# Side-chain replacements in an antibody Fv directed at YbbN

The target was the bacterial thioredoxin domain-containing protein EC-YbbN, represented by a sequence that may cover only one domain. Its site was largely helical and mixed hydrophobic side chains with polar and charged ones.

Target sequence: MKKPDQLRKQAREQHLSGNTKDAIILLTEAISSDPSNVLVALDMVQIFLDINELEQAEALFNRLPDSAQKSEMGVSIASQLNFKQLAQNTAGMAVLQAQVLKSPDNYQANFDLALCLFAQHEVEQGMEKLFFIQENNPDFKEGAAKEMIGLICNMLANTNPKESGVYRRRLANLN

Starting antibody Fv: VH: QVQLVQSGAEVKKPGASVKVSCKAFGYTFTSFYIHWVRQAPGQGLEWVGWIDSEDGETNYAQKFQGRVTMTRDTSISTAYMELSRLRSDDTAVYYCARDFGLGIGFGIWGQGTMVTVSS VL: DIQMTQSPSSVSASVGDRVTIACRASESSSSFLNWYQQRPGKAPQLLIYANFVLLSGVPSRFSGSGSGTDFTLTINSLQPEDFATYYCQQDHKGVWTFGGGTKLEIK

This is the structural model for those sequences.
């Protein structure tokens, strides 16, 4: 196994074990060896996203060549980053939570809350908000909940294909 | 083993030019940017600009536009910074530095080149 | 161009003290905030990048934090070798800016 590929594998193992700082150090060493290996950089962006360091994730991602940004992994990362911007344009997590508590069928508040939850890596909770909308008002914003569920499933397909499949089947059963 | 080695100290008169060299060792020269940073005696760090070692593209701090020219010679892994129309307030140590990769910060620094501008 | 303001410009402290250095950017950007240490007569050395990530070999008594426009460098249990000048740095659209520096002096 080549040194950069070995460092990527070690970093993933460290991150999954909770040793995220060590994972970042390993990926930094791999970048310093060969900055043209965009897979190393994409791994680091994903780790920054996983730990909610969105500014650092965006900063690194925007420095990558277009070919990396438009790759399958790059598109997934770009979608996650877009949730950061969309969530910033909402009333914010605390306000939205209060609005949903007061008015549980406020579909706009539930949709915006899902955006905030995705921006915080709370995928399961965000998906429950979208399915609530799809179950009770499927025509909300011309099918925005269904469209968003599809996008999240595409993002999950690489990292958790079983979970993606469960959500796809659930969506299909709603007709 | 990765290092940057700069040319020796220079003494210049106002109005002259100086050209400082920065030779790279132990890494692929064309894969990284070279930055130039100066520090006047007793003062802070001031970024001068960068050069893309591969294609020679440059970006200079606004303060130095029109007076600085950065070049490189890939055949000998060497970057250059030339500063013209020198003034006494250009007296400084001039450092070259390489980023750590992908703009992560300046992880490798040269030893510095003292440029003294006096009448 | 982003302007970086460090405070304090100097601080006098004893071995074992905890020291905090602040850095403020004139505007928020999606970029890395880096910290450098410079000992007298030496080139600067990168300590921290991406706001909080220590380089390999940097002692754990150093830490970085902050986001947006407000960042801090903290040194816990100051050691004799930590007496140096510290600089923050950030980039925006390919233009790099250092803070004015904070000189950390013994006693």
């Amino acid at each position: 196994m080549k040194k950069p590929d070995q460092l990527r594998k070690q970093a993933r193992e460290q991150h999954l074990s909770g040793n995220t700082k060590d994972a970042i150090i390993l990926l930094t060493e791999a970048i310093s060896s060969d900055p043209s290996n965009v897979l190393v950089a994409l791994d680091m962006v994903q780790i920054f996203l996983d730990i909610n360091e969105l500014e650092q994730a965006e900063a690194l991602f925007n420095r990558l060549p277009d070919s990396a940004q438009k790759s399958e992994m790059g598109v997934s990362i770009a979608s996650q980053l877009n949730f950061k911007q969309l969530a910033q344009n909402t009333a914010g997590m605390a306000v939205l939570q209060a609005q949903v508590l007061k008015s549980p069928d406020n579909y706009q508040a539930n949709f915006d809350l899902a955006l905030c939850l995705f921006a915080q890596h709370e995928v399961e909770q965000g998906m429950e908000k979208l399915f609530f909308i799809q179950e009770n008002n499927p025509d909300f914003k011309e099918g925005a909940a269904k469209e968003m569920i599809g996008l999240i499933c595409n993002m999950l397909a690489n990292t958790n294909p079983k979970e993606s499949g469960v959500y796809r089947r659930r969506l299909a059963n709603l007709n | 083993q990765v290092q940057l080695v700069q040319s020796g100290a220079e003494v210049k008169k106002p109005g002259a030019s100086v050209k400082v060299s920065c030779k790279a060792f132990g890494y692929t020269f064309t894969s990284f940017y070279i930055h130039w940073v100066r520090q006047a005696p007793g003062q802070g760090l001031e970024w001068v600009g960068w050069i893309d070692s591969e294609d020679g593209e440059t970006n200079y701090a606004q303060k130095f536009q029109g007076r600085v020219t950065m070049t490189r010679d890939t055949s000998i892994s060497t970057a250059y910074m030339e500063l013209s129309r020198l003034r006494s307030d250009d007296t400084a140590v001039y450092y070259c530095a390489r980023d750590f990769g992908l703009g992560i910060g300046f992880g490798i620094w040269g030893q510095g080149t003292m440029v003294t501008v006096s009448s | 161009d982003i302007q970086m303001t460090q405070s304090p410009s100097s601080v006098s402290a004893s071995v074992g003290d905890r020291v905090t250095i602040a850095c403020r950017a004139s505007e928020s950007s999606s970029s890395f905030l880096n910290w450098y240490q410079q000992r007298p007569g030496k080139a600067p050395q990168l300590l921290i990048y991406a706001n909080f990530v220590l380089l390999s070999g940097v002692p754990s008594r150093f830490s970085g934090s902050g986001s947006g426009t407000d960042f801090t460098l903290t040194i816990n249990s100051l050691q004799p070798e930590d007496f140096a000048t510290y600089y923050c740095q950030q980039d925006h659209k390919g233009v790099w800016t250092f803070g004015g520096g904070t000189k950390l002096e013994i006693k």

Residues were numbered sequentially along each chain. The heavy chain initially lay against target Thr28, Ile31, Ser32 and Pro35 and reached across to Leu60 and Arg63, while the light chain's target contacts included Ile24, Phe48, Gln56, Ala59 and Arg63. Each round modified the best design so far, termed the current lead. All structures and binding outcomes were computational estimates, and none was measured.

## 1. Heavy p.Leu102Ile + light p.Ser28Arg + light p.Ser31Ile

Heavy Leu102, in CDR-H3, rested against target Ile31 and Leu60, and its backbone hydrogen-bonded to Arg63. In CDR-L1, light Ser28 had no stable partner and light Ser31 grazed target Ala59 and Arg63. Relative to the starting design, these replacements made the Fv a poorer predicted binder, and they were discarded. The variant could not be placed reliably on the target, and no single replacement could be blamed.

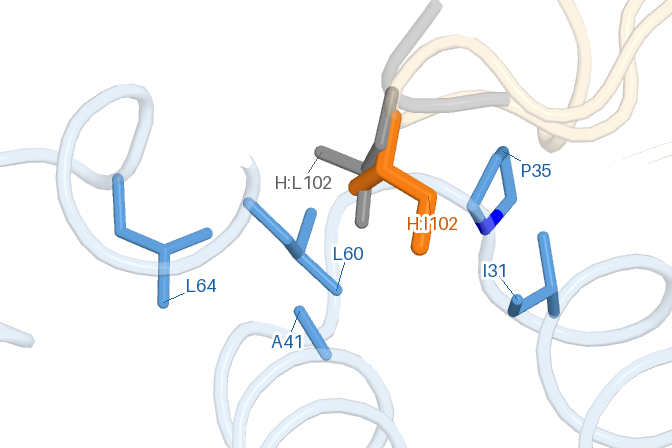
Heavy p.Leu102Ile, with the old side chain in gray, the new in orange, and target Ile31, Pro35, Ala41, Leu60 and Leu64 in blue. In every panel, a dashed line is a polar contact in that particular model; the text goes by what most predictions agree on, which may be fewer bonds.

## 2. Light p.Val53Leu

Light Val53, in CDR-L2, contacted target Ile24. For the leucine variant, predicted affinity rose, and it became the current lead. Leucine kept target Ile24 and added Lys21 and Phe48, while neighbouring light Phe52 also gained target Lys21. The longer aliphatic side chain probably covered this nonpolar surface more fully.

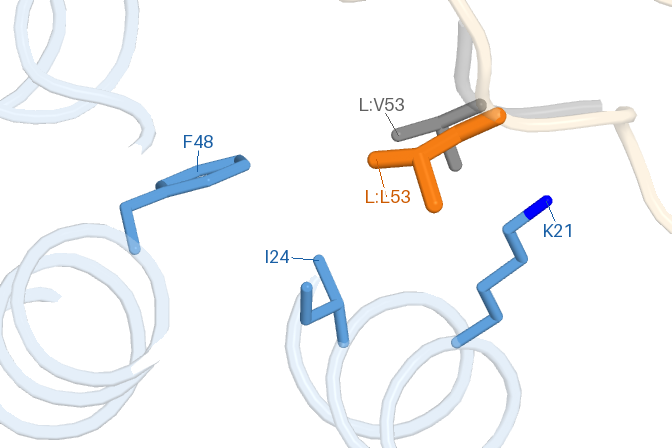
Light p.Val53Leu beside target Lys21, Ile24 and Phe48.

## 3. Light p.Ser28His

Light Ser28 only brushed target Glu55 in the current lead. Histidine was expected to weaken the complex greatly and was not retained. No dependable binding arrangement emerged, and the serine's marginal contact did not explain so large an effect.

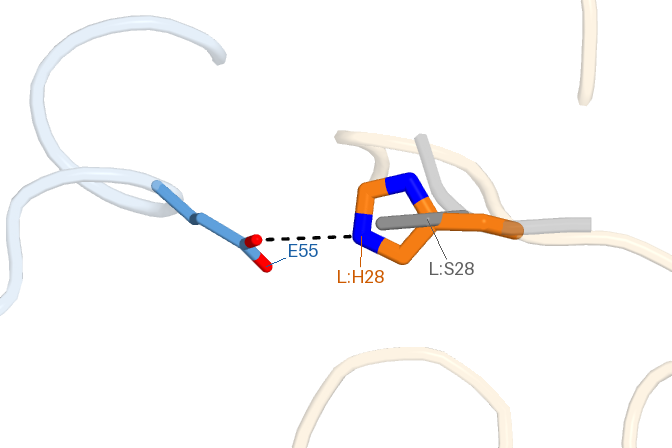
Light p.Ser28His near target Glu55.

## 4. Heavy p.Leu102Tyr

Heavy Leu102 now lay against target Ile31, Leu60 and Leu64, with its backbone bonded to Arg63. The tyrosine variant was predicted to perform better than the current lead and succeeded it.

Tyrosine preserved those interactions, added packing against target Pro35, Ala41 and Arg63, and hydrogen-bonded to the Pro35 backbone. Light Phe32 also gained target Leu60. The ring plausibly filled a hydrophobic recess more completely, with its hydroxyl anchored at the edge.

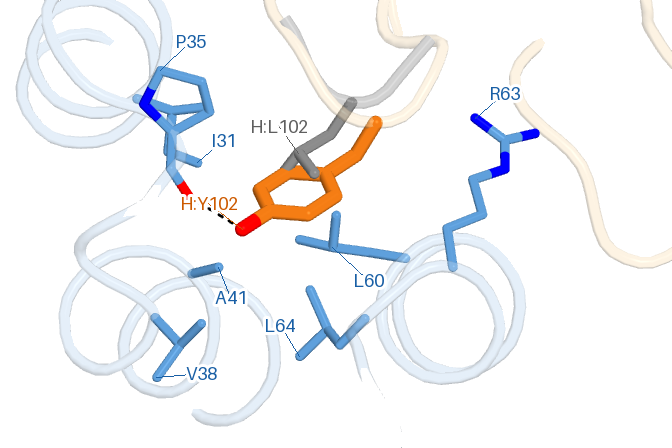
Heavy p.Leu102Tyr among target Ile31, Pro35, Val38, Ala41, Leu60, Arg63 and Leu64.

## 5. Heavy p.Phe100Leu + light p.Ser29Arg + light p.Leu33Phe

Heavy Phe100, in CDR-H3, contacted target Thr28 and Ser32 and shared a backbone hydrogen bond with the latter. In CDR-L1, light Ser29 skimmed target Glu55, and light Leu33 had no consistent contact. The computed consequence of these replacements was improved binding, and all three were carried forward.

Heavy Leu100 kept the packing against target Thr28 and a backbone bond to Ser32. Light Arg29 and Phe33 only grazed target Glu55 and Gln56, respectively, while light Phe52 gained target Ile24. Light Leu53 lost target Phe48, and hydrogen bonds from heavy Arg98 to target Ser32 and from light Gly68 to target Glu55 disappeared. This mixed exchange neither explained the gain nor identified its source.

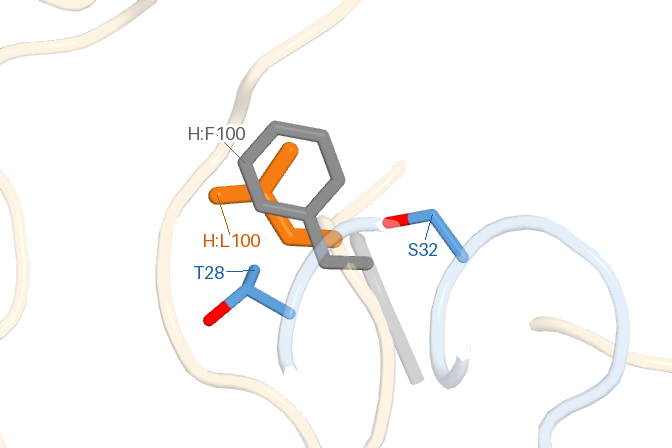
Heavy p.Phe100Leu beside target Thr28 and Ser32.

## 6. Heavy p.Phe32Trp

Heavy Phe32, in CDR-H1, lay over target Ser32 and Pro35. With tryptophan introduced, the predicted verdict was impaired binding, so phenylalanine stayed. Tryptophan met the same partners, but heavy Tyr102 no longer packed against target Pro35, suggesting that the larger ring disturbed the tyrosine's fit.

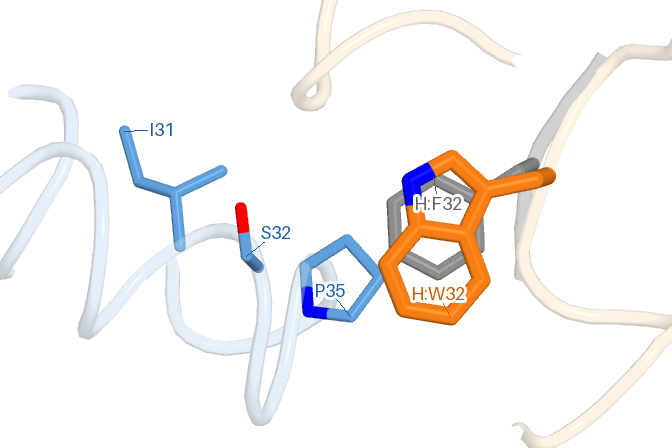
Heavy p.Phe32Trp with target Ile31, Ser32 and Pro35.

## 7. Light p.Phe32Pro

Light Phe32, in CDR-L1, spanned target Phe48, Gln56, Ala59, Leu60 and Arg63. Proline made the Fv a far poorer predicted binder than the current lead and was rejected. The complex could not be modelled with confidence. Proline presumably removed a broad packing surface and may also have distorted the loop.

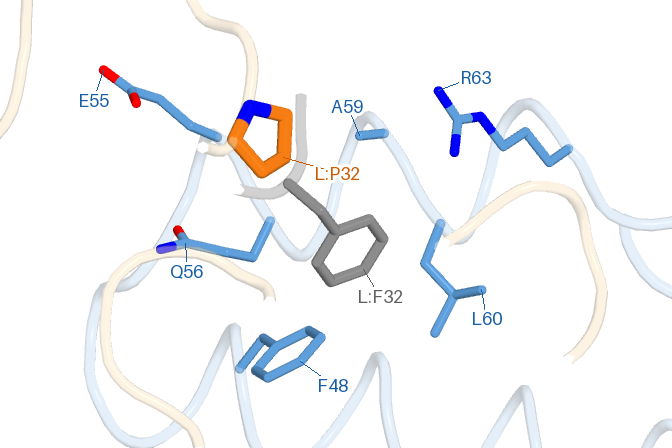
Light p.Phe32Pro facing target Phe48, Gln56, Ala59, Leu60 and Arg63.

## 8. Light p.Asp91Tyr

Light Asp91, in CDR-L3, formed a salt bridge with target Arg63. For the tyrosine variant, computed affinity fell sharply, and the current lead stood. No reliable pose was obtained, probably because a bulky neutral ring could not replace the charge pairing.

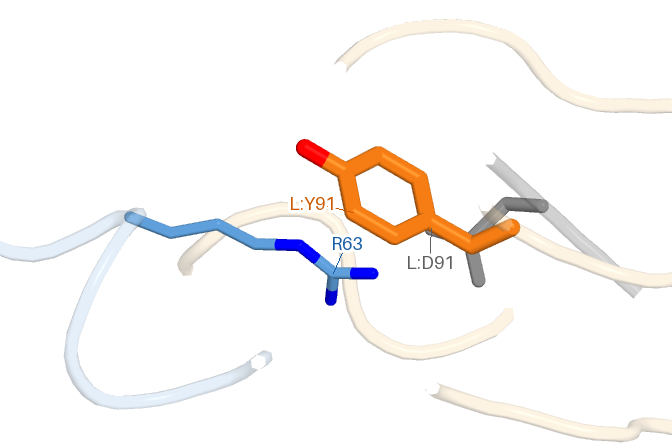
Light p.Asp91Tyr opposite target Arg63.

## 9. Light p.Leu53Asp

Light Leu53 rested on target Lys21 and Ile24. Aspartate was expected to weaken the complex severely, and leucine was kept. The variant's placement was uncertain. Despite the nearby target lysine, a short charged side chain was probably costly to desolvate against this hydrophobic patch.

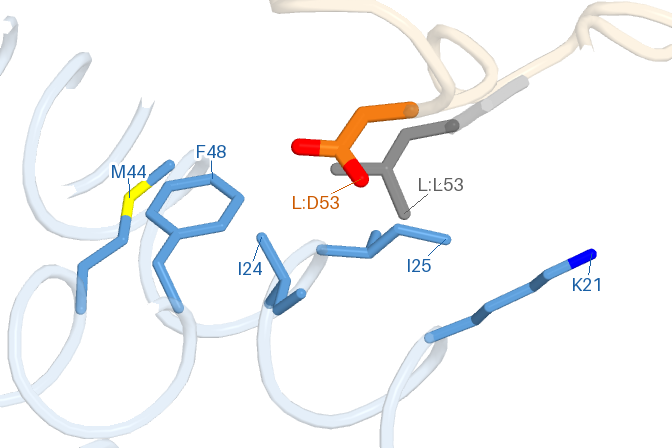
Light p.Leu53Asp, superimposed on the current lead's pose, with target Lys21, Ile24, Ile25, Met44 and Phe48.

## 10. Heavy p.Ser31Met + light p.Ser31Tyr + light p.Leu53Phe

Heavy Ser31, in CDR-H1, contacted target Pro35; light Ser31 skirted target Glu55, Gln56, Ala59 and Arg63; and light Leu53 covered target Lys21 and Ile24. The combined variant performed worse than the current lead in the predictions and was set aside.

Heavy Met31 retained target Pro35, light Tyr31 brushed only target Gln56, and light Phe53 added target Phe48. Target Ser32 bonded to heavy Arg98 instead of heavy Leu100, while light Ser30 and Phe52 lost packing against target Glu58 and Lys21, respectively. The added bulk may collectively have shifted the interface.

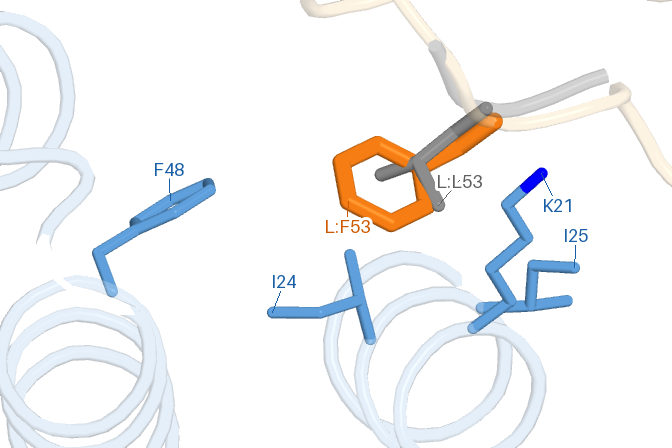
Light p.Leu53Phe beside target Lys21, Ile24, Ile25 and Phe48.

## 11. Light p.Ser30Met + light p.Phe32His + light p.Ala50His

Light Ser30, in CDR-L1, lay against target Glu58 and Ala59 and hydrogen-bonded to the former. Light Phe32 covered its patch around target Leu60, and the backbone of light Ala50, in CDR-L2, bonded to target Gln56. The modelled consequence was much worse binding, and nothing was carried forward.

Light Met30 kept only the packing against target Glu58, and light His32 only target Ala59 and Arg63. Light His50 met target Phe48 and bonded to Gln56, while the backbones of light Ser31 and Gly68 gained bonds to target Gln56 and Glu55, respectively. These additions apparently could not offset the lost packing and serine hydrogen bond, although the individual effects remained unresolved.

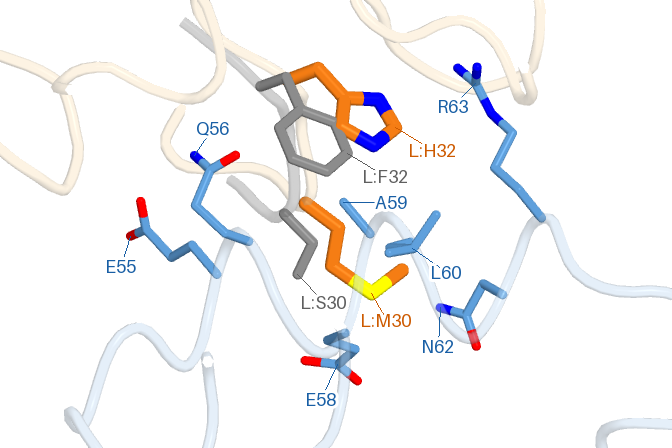
Light p.Ser30Met + light p.Phe32His along target Gln56, Glu58, Ala59, Leu60 and Arg63.

## 12. Light p.Asp91Ala

Light Asp91 was paired with target Arg63. With alanine introduced, the computed verdict was severe impairment, so aspartate remained. Alanine scarcely reached the arginine. Light Ala50 lost its bond to target Gln56, light Phe52 lost target Ile24, and target Ser32 switched from heavy Leu100 to heavy Arg98. Since small and large neutral residues both fared badly, the missing charge was the likeliest cause.

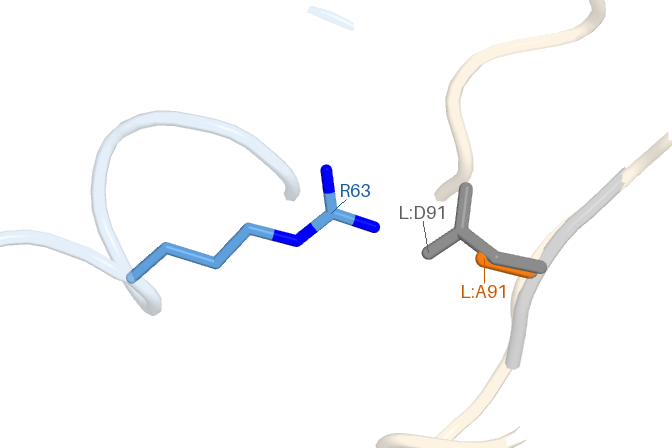
Light p.Asp91Ala opposite target Arg63.

## 13. Heavy p.Tyr102Val

Heavy Tyr102 contacted target Ile31, Pro35, Ala41, Leu60, Arg63 and Leu64. Valine made the Fv a much poorer predicted binder than the current lead and was discarded. No credible arrangement was found. Valine was probably too short for the recess, and it lacked the anchoring hydroxyl.

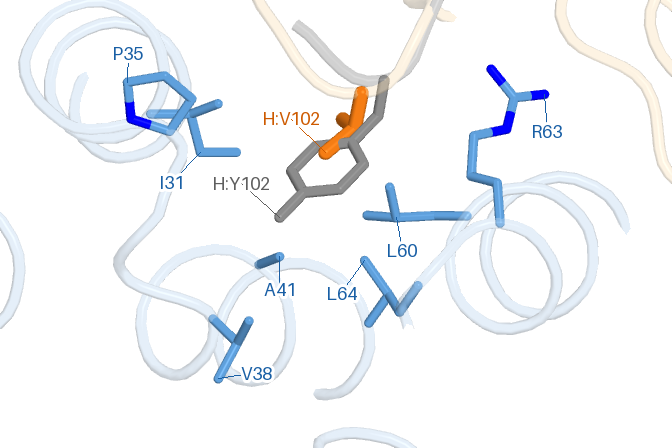
Heavy p.Tyr102Val among target Ile31, Pro35, Val38, Ala41, Leu60, Arg63 and Leu64.

## 14. Heavy p.Leu100His + light p.Ser31Lys + light p.Asp91Trp

Heavy Leu100 engaged target Thr28 and Ser32, light Ser31 skimmed the target helix bearing Gln56, and light Asp91 paired with target Arg63. Predicted affinity fell steeply, leaving the current lead in place. The variant had no trustworthy pose. Loss of the salt bridge could have sufficed, given rounds 8 and 12, but the other replacements may have contributed.

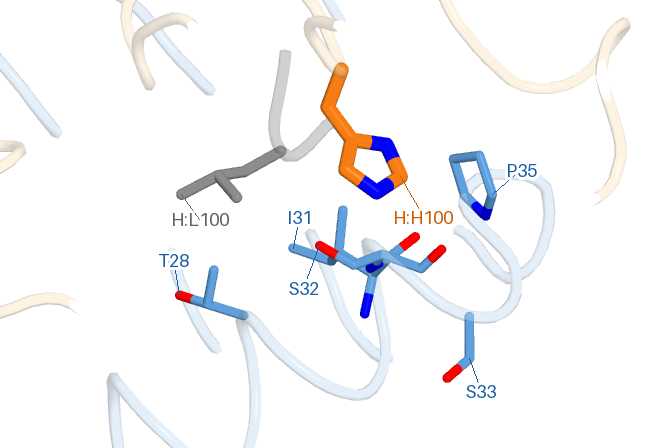
Heavy p.Leu100His, superimposed on the current lead's pose, with target Thr28, Ile31, Ser32, Ser33 and Pro35.

## 15. Light p.Ser28Gly

Light Ser28 still made glancing contact with target Glu55. Glycine was expected to leave the complex about as strong as before, and the current lead was retained. Glycine grazed the same residue, suggesting that the serine hydroxyl contributed little and that histidine's penalty might have reflected its size.

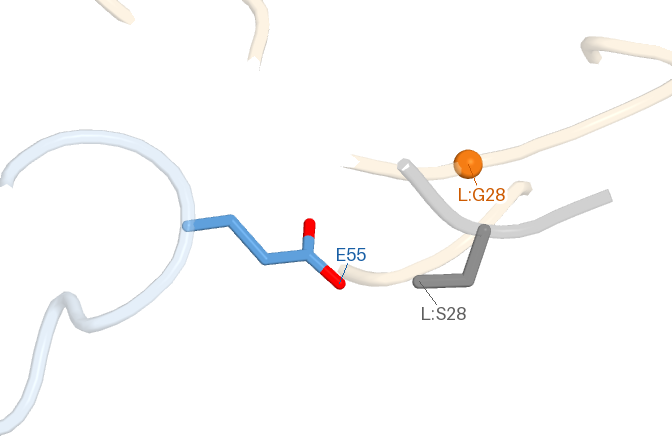
Light p.Ser28Gly near target Glu55.

## The resulting design and the target's preferences

The best design was that of round 5, carrying heavy p.Phe100Leu + p.Leu102Tyr and light p.Ser29Arg + p.Leu33Phe + p.Val53Leu. It was predicted to bind far better than the starting Fv, and its interface was modelled with moderate confidence.

Final sequence: VH: QVQLVQSGAEVKKPGASVKVSCKAFGYTFTSFYIHWVRQAPGQGLEWVGWIDSEDGETNYAQKFQGRVTMTRDTSISTAYMELSRLRSDDTAVYYCARDLGYGIGFGIWGQGTMVTVSS VL: DIQMTQSPSSVSASVGDRVTIACRASESRSSFFNWYQQRPGKAPQLLIYANFLLLSGVPSRFSGSGSGTDFTLTINSLQPEDFATYYCQQDHKGVWTFGGGTKLEIK

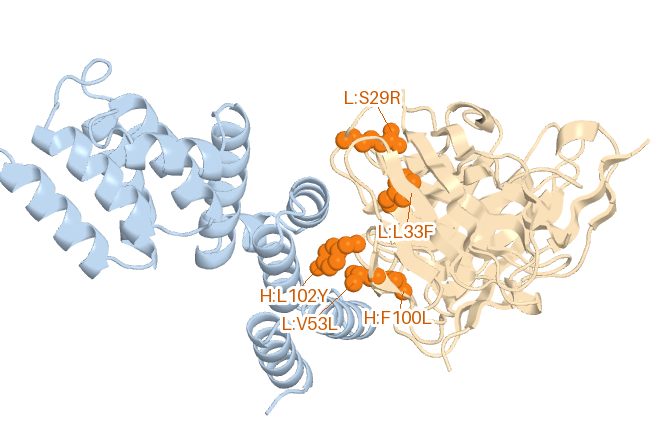
The final complex, with the target in pale blue, the Fv in pale orange and side chains differing from the start as orange spheres.

The predictions favored an interface carried by four positions. Heavy 102 was best served by tyrosine, packed among target Ile31, Ala41, Leu60 and Leu64 and bonded to the Pro35 backbone. Light 32 suited a broad hydrophobic ring across target Phe48, Ala59 and Leu60, light 91 an aspartate opposite target Arg63, and light 53 a leucine against target Lys21 and Ile24. Around these, they favored phenylalanine over tryptophan at heavy 32 and a small residue at light 28. Heavy Leu100 and light Arg29 and Phe33 were supported only as a group.

The changes to avoid, according to the same predictions, were removing the charge at light 91, placing an acid at light 53, shortening heavy 102 to valine and giving up the phenyl ring at light 32.